Designing a minibinder against SO_0727

The target is the bacterial UPF0251 protein SO_0727.

Target sequence: MPRPKKCRQLSSCVPCSLFKPNGIPAANLSQILLAADEFEALELGDVQRLSQLEAAAQMGISRQTFGYLLASARQKVATAITQGLVLKLPTPNDKDPI

Starting binder: SELMARLEKANKAILKLRQEYAKEDPYSPDVYIMFLANRAFRLYKNDREKLRKILEQIIEQARGRVDERVLEAIKAMLAVLQ

In silico complex, binder last:
């Protein structure tokens, strides 16, 4: 049986401030910044598997705009993983791009 | 229900305001705080007590960091629950 997941899955907050390669401090890595809209598109489309129409409706945007946001989010995640970058999640305490 | 319809209306108002702010800066604290409120509604719309507590936490986190218009929009959603 998999171990129970952390209680934070029930909060509205994003799960953490960043994802990064092991063994290298974040200060020594290049970063990609994920906007709130991009995070939301990824969550609704790829995690919750809502149709583009339903996900766009929940975000109050057109289906075309949703498709653009999802594609951008996917590219950012893939780039961070394949190039060993910091993927910076949206947070209220970070006014500077990192 | 009447309560759910009012919550949905408040959520849509926040979505509209968020789009306005995102055009200027999609990374701003204003956009992030509104995203948290919209996400809280999506996750907890059927658990009024939990939604109320999370909205209160969002408002406290936002104080002094976002425009008053943003704070007022989130408080309007909280008011539906009280």
């Amino acid at each position: 049986m998999p171990r129970p997941k952390k209680c934070r899955q029930l909060s509205s907050c994003v799960p953490c401030s960043l994802f990064k390669p092991n063994g290298i401090p974040a200060a020594n890595l290049s970063q990609i910044l994920l906007a709130a809209d991009e995070f939301e598109a990824l969550e609704l489309g790829d995690v919750q598997r809502l149709s583009q129409l339903e996900a766009a409706a929940q975000m109050g945007i057109s289906r075309q705009t949703f498709g653009y946001l999802l594609a951008s989010a996917r590219q950012k995640v893939a780039t961070a993983i394949t190039q060993g970058l910091v993927l910076k999640l949206p947070t209220p305490n970070d006014k500077d791009p990192i | 229900s009447e309560l759910m319809a009012r919550l949905e209306k408040a959520n849509k108002a926040i979505l509209k305001l968020r789009q306005e702010y995102a055009k200027e800066d999609p990374y701003s604290p204003d956009v992030y705080i509104m995203f948290l409120a919209n996400r809280a509604f999506r996750l907890y719309k059927n658990d009024r007590e939990k939604l109320r507590k999370i909205l209160e936490q969002i408002i406290e986190q936002a104080r002094g960091r976002v425009d008053e218009r943003v704070l007022e929009a989130i408080k309007a959603m909280l008011a539906v629950l009280q």

All structures and binding outcomes here are computational predictions, and none has been measured.

The starting binder is the first reference, the design to beat. Its Lys53, on helix 3, has no stable contact with the target. What does K53E do?

Prediction: The design ranks better and becomes the reference. Glu53 makes no stable contact either, so the contacts do not explain the gain.

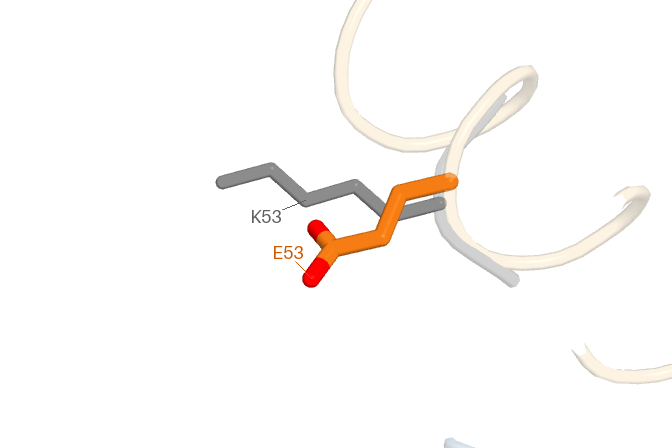
K53E, with the old side chain gray and the new one orange; target residues, blue in other close-ups, are too distant to draw. Throughout, dashed lines are the polar contacts of just the one model drawn; only those that persist from model to model count as bonds in the text.

Binder Arg18 forms salt bridges with target Asp37 and Glu40, and binder Arg42 with target Glu40 and Glu43. Binder Tyr27 meets target Leu33, Ala35 and Lys76, while binder Arg65 grazes target Pro92 and Asn93. How does R18L+Y27E+R42Y+R65K fare?

Prediction: It ranks far worse and is dropped. No reliable bound arrangement emerges. Lost salt bridges are a plausible cause, but this design cannot single out an edit.

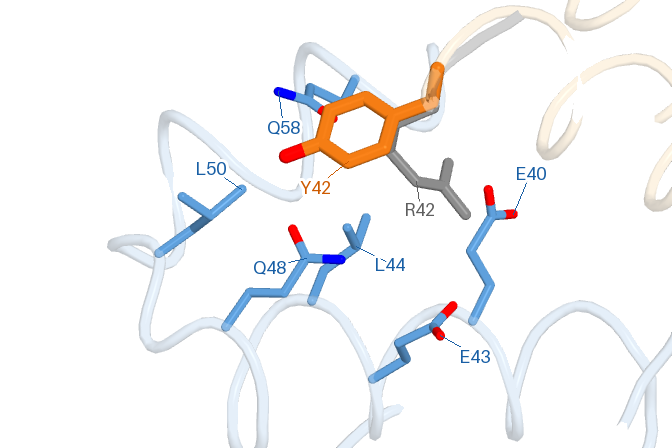
R42Y, overlaid on the reference pose, near target Glu40, Glu43, Leu44 and Gln58.

Tyr32, on binder helix 2, rests against the target loop of Pro90, Thr91 and Pro92. What follows from Y32V?

Prediction: The edit is predicted to strengthen binding and joins the reference. Val32 keeps the same partners, while binder Phe35 now reaches target Pro90 and binder Leu36 reaches target Pro92. The smaller side chain probably lets the helix settle closer to this loop.

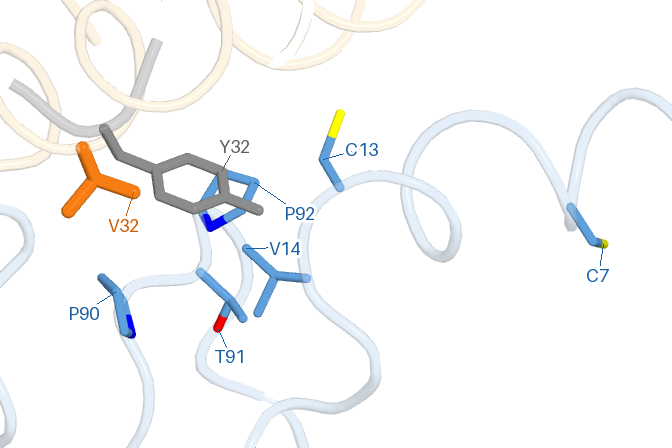
Y32V beside target Pro90, Thr91 and Pro92.

Leu15, on binder helix 1, lies against target Met59. Does L15I change the ranking?

Prediction: It ranks about the same, so Leu15 stays. Ile15 only brushes target Gln58, Met59 and Gly60, suggesting that close packing here contributes little.

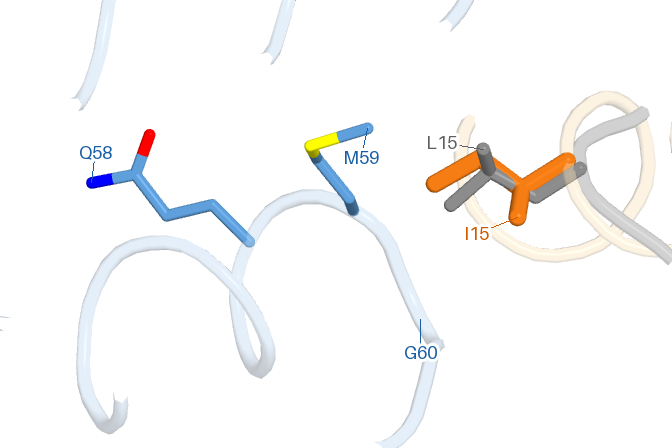
L15I near target Gln58, Met59 and Gly60.

Arg18, also on binder helix 1, pairs with target Asp37 and Glu40. What does R18L do alone?

Prediction: The design is predicted to bind far more weakly, and Arg18 is retained. Leu18 finds no lasting partner. A short, uncharged side chain cannot form salt bridges to this acidic target helix, which likely explains the loss.

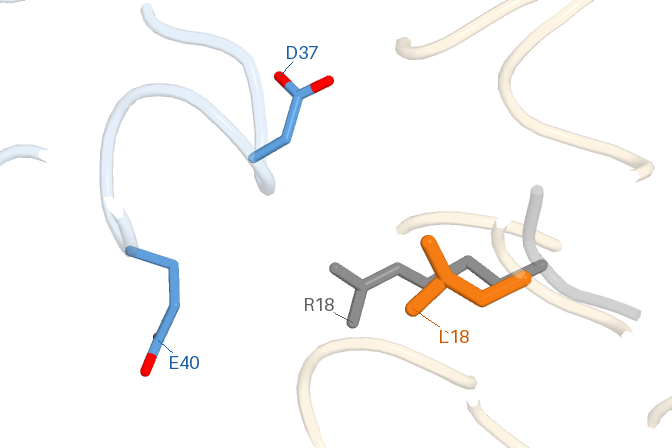
R18L with target Asp37 and Glu40.

Ile54, on binder helix 3, nestles against target Gln9 and Cys13. How does I54K compare?

Prediction: It ranks worse and is set aside. Lys54 still touches target Cys13 but loses Gln9, and the binder also loses packing against target Leu10 and Ser12. A flexible, charged side chain may fill this spot less well than a compact hydrophobic one.

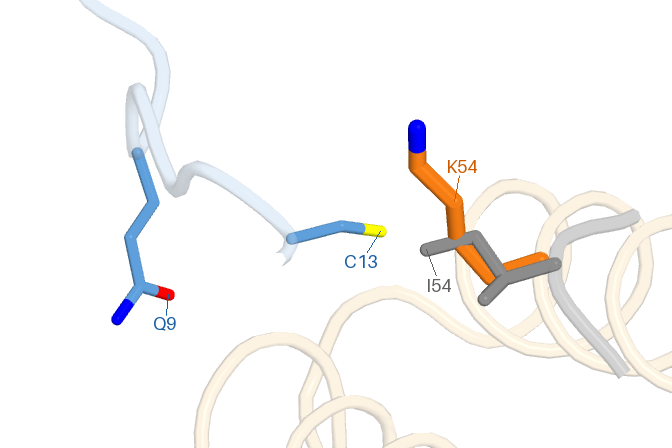
I54K beside target Gln9 and Cys13.

Binder Val32 sits on the target's Pro90 to Pro92 loop, and binder Glu56 has no steady partner. Binder Gln57 hydrogen-bonds to the target backbone at Lys6 and Leu10, and binder Gln61 touches target Leu10 and Pro92. What comes of V32Y+E56K+Q57E+Q61E?

Prediction: The combination is predicted to weaken binding greatly, leaving the reference unchanged. Glu61 gains a salt bridge to target Arg8, but Glu57 loses the backbone hydrogen bonds, and the proline packing gained with Val32 disappears. Restoring tyrosine probably accounts for part of the drop.

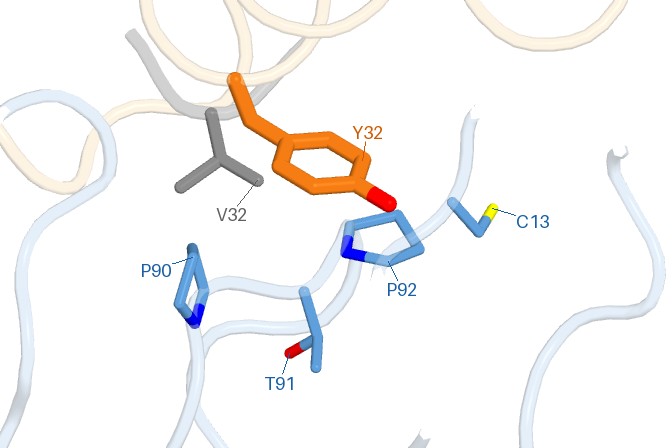
V32Y with target Cys13, Pro90, Thr91 and Pro92.

Phe35, on binder helix 2, is surrounded by target Val14, Ala36, Phe39, Glu40 and Pro90. What is the effect of adding a hydroxyl with F35Y?

Prediction: The design ranks worse, so Phe35 stays. Tyr35 gains a hydrogen bond to target Glu43 but loses Val14 and Pro90. In this largely nonpolar pocket, the new bond apparently does not repay the lost packing.

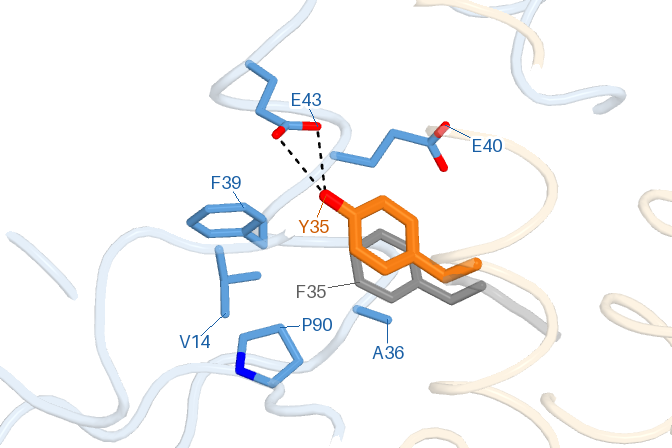
F35Y among target Val14, Ala36, Phe39, Glu40, Glu43 and Pro90.

Val31, a turn earlier on the same binder helix, only skims target Ala36. What happens with V31Y?

Prediction: Binding is predicted to weaken sharply, and the edit is discarded. Tyr31 lies against target Ala36 and Asp37, but binder Arg18 loses its salt bridge to Asp37 and binder Val32 loses target Pro90. The large ring seems to crowd out more useful interactions.

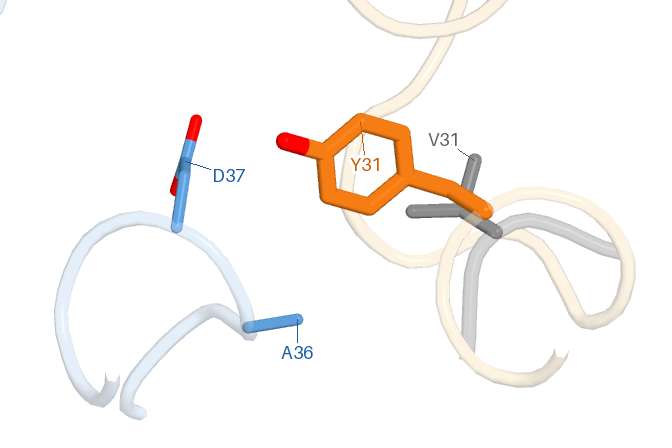
V31Y beside target Ala36 and Asp37.

Arg65, in a binder loop, touches target Pro92 and hydrogen-bonds to its backbone. Where does R65K rank?

Prediction: It is about level with the reference and is not adopted. Lys65 merely grazes target Asn93, so the backbone bond appears dispensable.

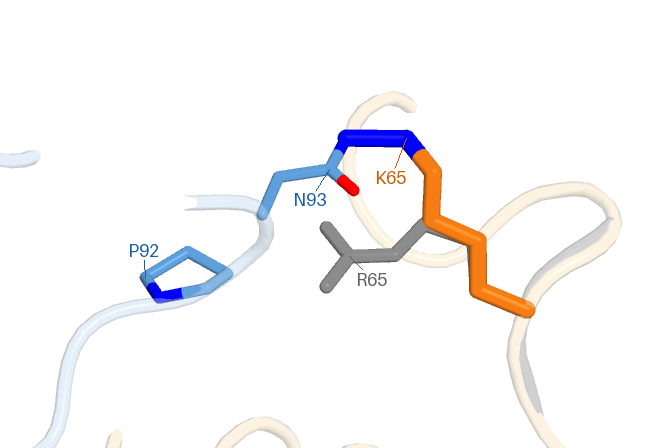
R65K near target Pro92 and Asn93.

Binder Arg42 pairs with target Glu43 and touches Leu44, while binder Lys50 hydrogen-bonds to target Gln9. Binder Gln57 bonds to the target backbone at Lys6 and Leu10, as binder Arg65 does at Pro92. What does R42W+K50H+Q57E+R65I do?

Prediction: This design is predicted to bind more tightly and becomes the reference. Trp42 leans on target Gln58, His50 brushes target Ser12, Glu57 lies against target Gln9 and Leu10, and Ile65 has no stable contact. Binder Tyr44 gains a hydrogen bond to target Ser12. That bond and the aromatic packing may outweigh the lost polar contacts, but no edit can be credited alone.

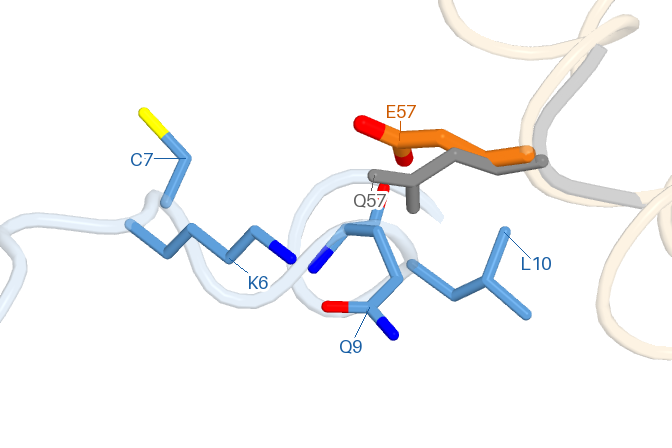
Q57E with target Lys6, Cys7, Gln9 and Leu10.

Binder Val32 touches the target's Pro90 to Pro92 loop, binder Trp42 meets target Gln58, binder Ile54 meets target Cys13, and binder Gln61 contacts target Leu10 and Asn93. How does V32Y+W42R+I54E+Q61E fare?

Prediction: It ranks worse, and the reference stands. The binder shifts, with Arg42 forming salt bridges to target Glu40 and Glu43, Glu54 hydrogen-bonding to target Ser11 and Ser12, and Glu61 touching target Pro92. Binder Phe35 and Leu36 again lose their proline contacts with Tyr32 present, which may cost more than the polar bonds return.

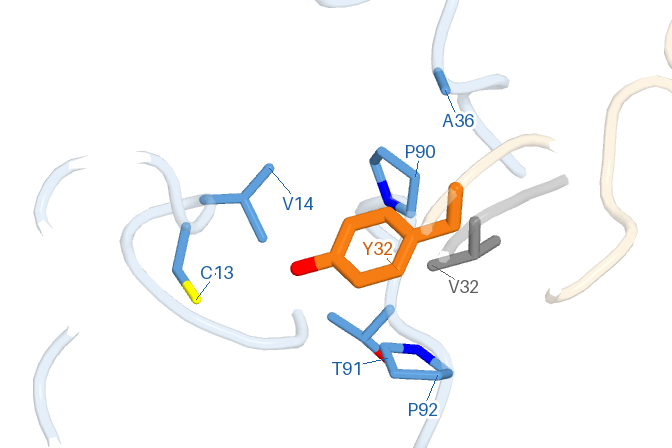
V32Y near target Val14, Ala36, Pro90, Thr91 and Pro92.

Binder Phe35 still occupies the pocket around target Val14, Ala36 and Phe39. What does F35I do there?

Prediction: The design ranks far worse and is dropped. It cannot be placed on the target with confidence. Hydrophobicity alone seems insufficient, since isoleucine lacks the ring's reach and flat face.

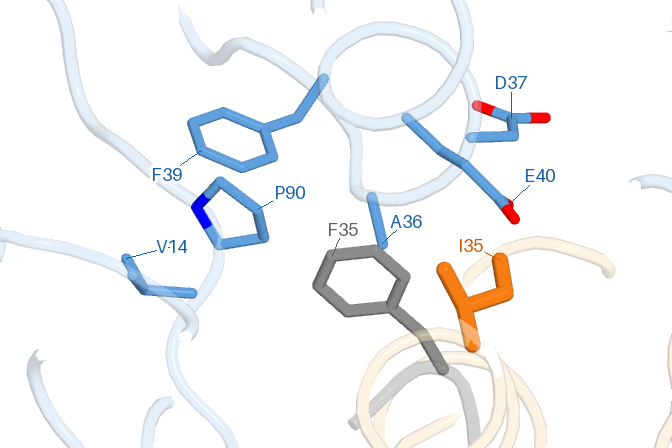
F35I among target Val14, Ala36, Phe39, Glu40 and Pro90.

Gln19, on binder helix 1, hydrogen-bonds to the target backbone at Met59 and Gly60. What follows from Q19L?

Prediction: Much weaker binding is predicted, so Gln19 stays. The modelled placement becomes uncertain. Leucine's side chain cannot hydrogen-bond, suggesting that the glutamine amide anchors the binder at the end of this target helix.

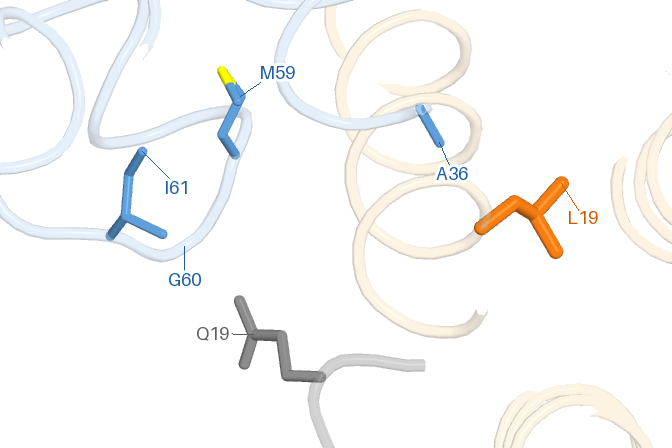
Q19L, overlaid on the reference pose, near target Met59, Gly60 and Ile61.

Leu43, on binder helix 2, makes only glancing contact with target Ser12 and Cys13. How does L43H compare?

Prediction: It ranks far worse and is not kept. His43 brushes target Glu43, while binder Glu57 loses target Gln9 and binder Ile58 loses target Leu10. The direct contacts explain little, though leucine may help position the binder's helix 3.

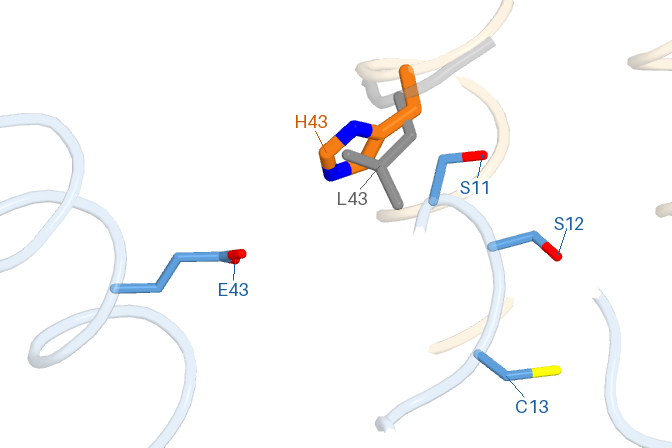
L43H with target Ser11, Ser12, Cys13 and Glu43.

Binder Val31 skims target Ala36, binder Val32 meets the target's proline loop, binder Phe35 fills its pocket, and binder Glu57 touches target Gln9 and Leu10. What comes of V31W+V32Q+F35L+E57Y?

Prediction: The design is predicted to bind far more weakly and is discarded. It has no dependable modelled pose. Bulk at 31 and loss of the ring at 35 are plausible causes, given the single edits there, but their effects cannot be separated.

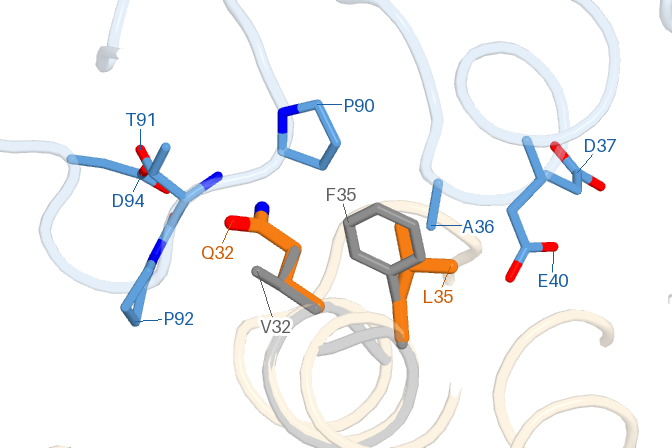
F35L+V32Q, overlaid on the reference pose, near target Ala36, Glu40, Pro90 and Pro92.

Ile33, on binder helix 2, rests on target Pro92. What is the effect of I33L?

Prediction: The ranking is essentially unchanged, and Ile33 stays. Leu33 keeps that contact, although binder Tyr44 loses its hydrogen bond to target Ser12. Either aliphatic side chain seems to suit the proline.

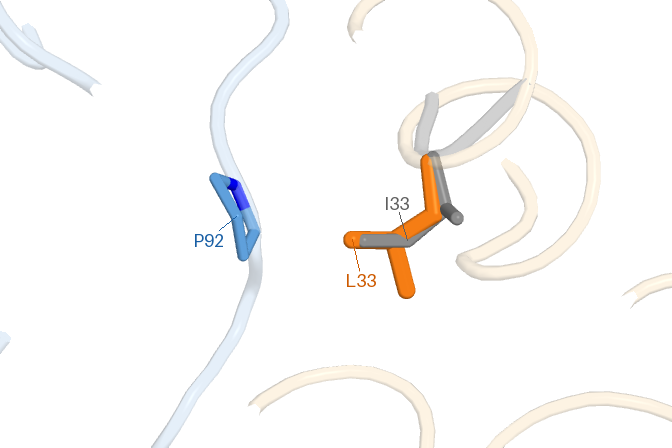
I33L beside target Pro92.

The best design overall carries Y32V+R42W+K50H+K53E+Q57E+R65I. It ranks far better than the start, and its interface is predicted with confidence.

Final binder: SELMARLEKANKAILKLRQEYAKEDPYSPDVVIMFLANRAFWLYKNDREHLREILEEIIEQARGIVDERVLEAIKAMLAVLQ

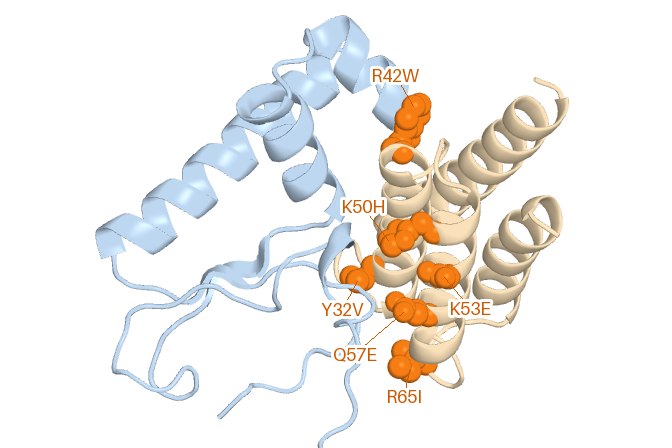
The final complex, with the target pale blue, the binder pale orange and side chains that differ from the start as orange spheres.

Against this target, the predictions favor a closely fitted hydrophobic center on binder helix 2. Phenylalanine at 35 suits the pocket around target Val14 and Phe39 better than tyrosine or isoleucine. A small valine at 32, with isoleucine or leucine at 33, suits the target's Pro90 to Pro92 loop. On helix 1, they favor polar anchors: arginine at 18 for the acidic patch around target Glu40, and glutamine at 19 for the target backbone at Met59 and Gly60.

The predictions also favor binder Leu43, Ile54 and, for reasons the contacts do not reveal, Glu53. Binder Trp42, His50, Glu57 and Ile65 are supported only as a group. They disfavor bulky rings at binder positions 31 and 32, leucine in place of either polar anchor, histidine at 43 and charge at 54. An added hydrogen bond or salt bridge appears to be a poor trade when it loosens the packing around binder Phe35.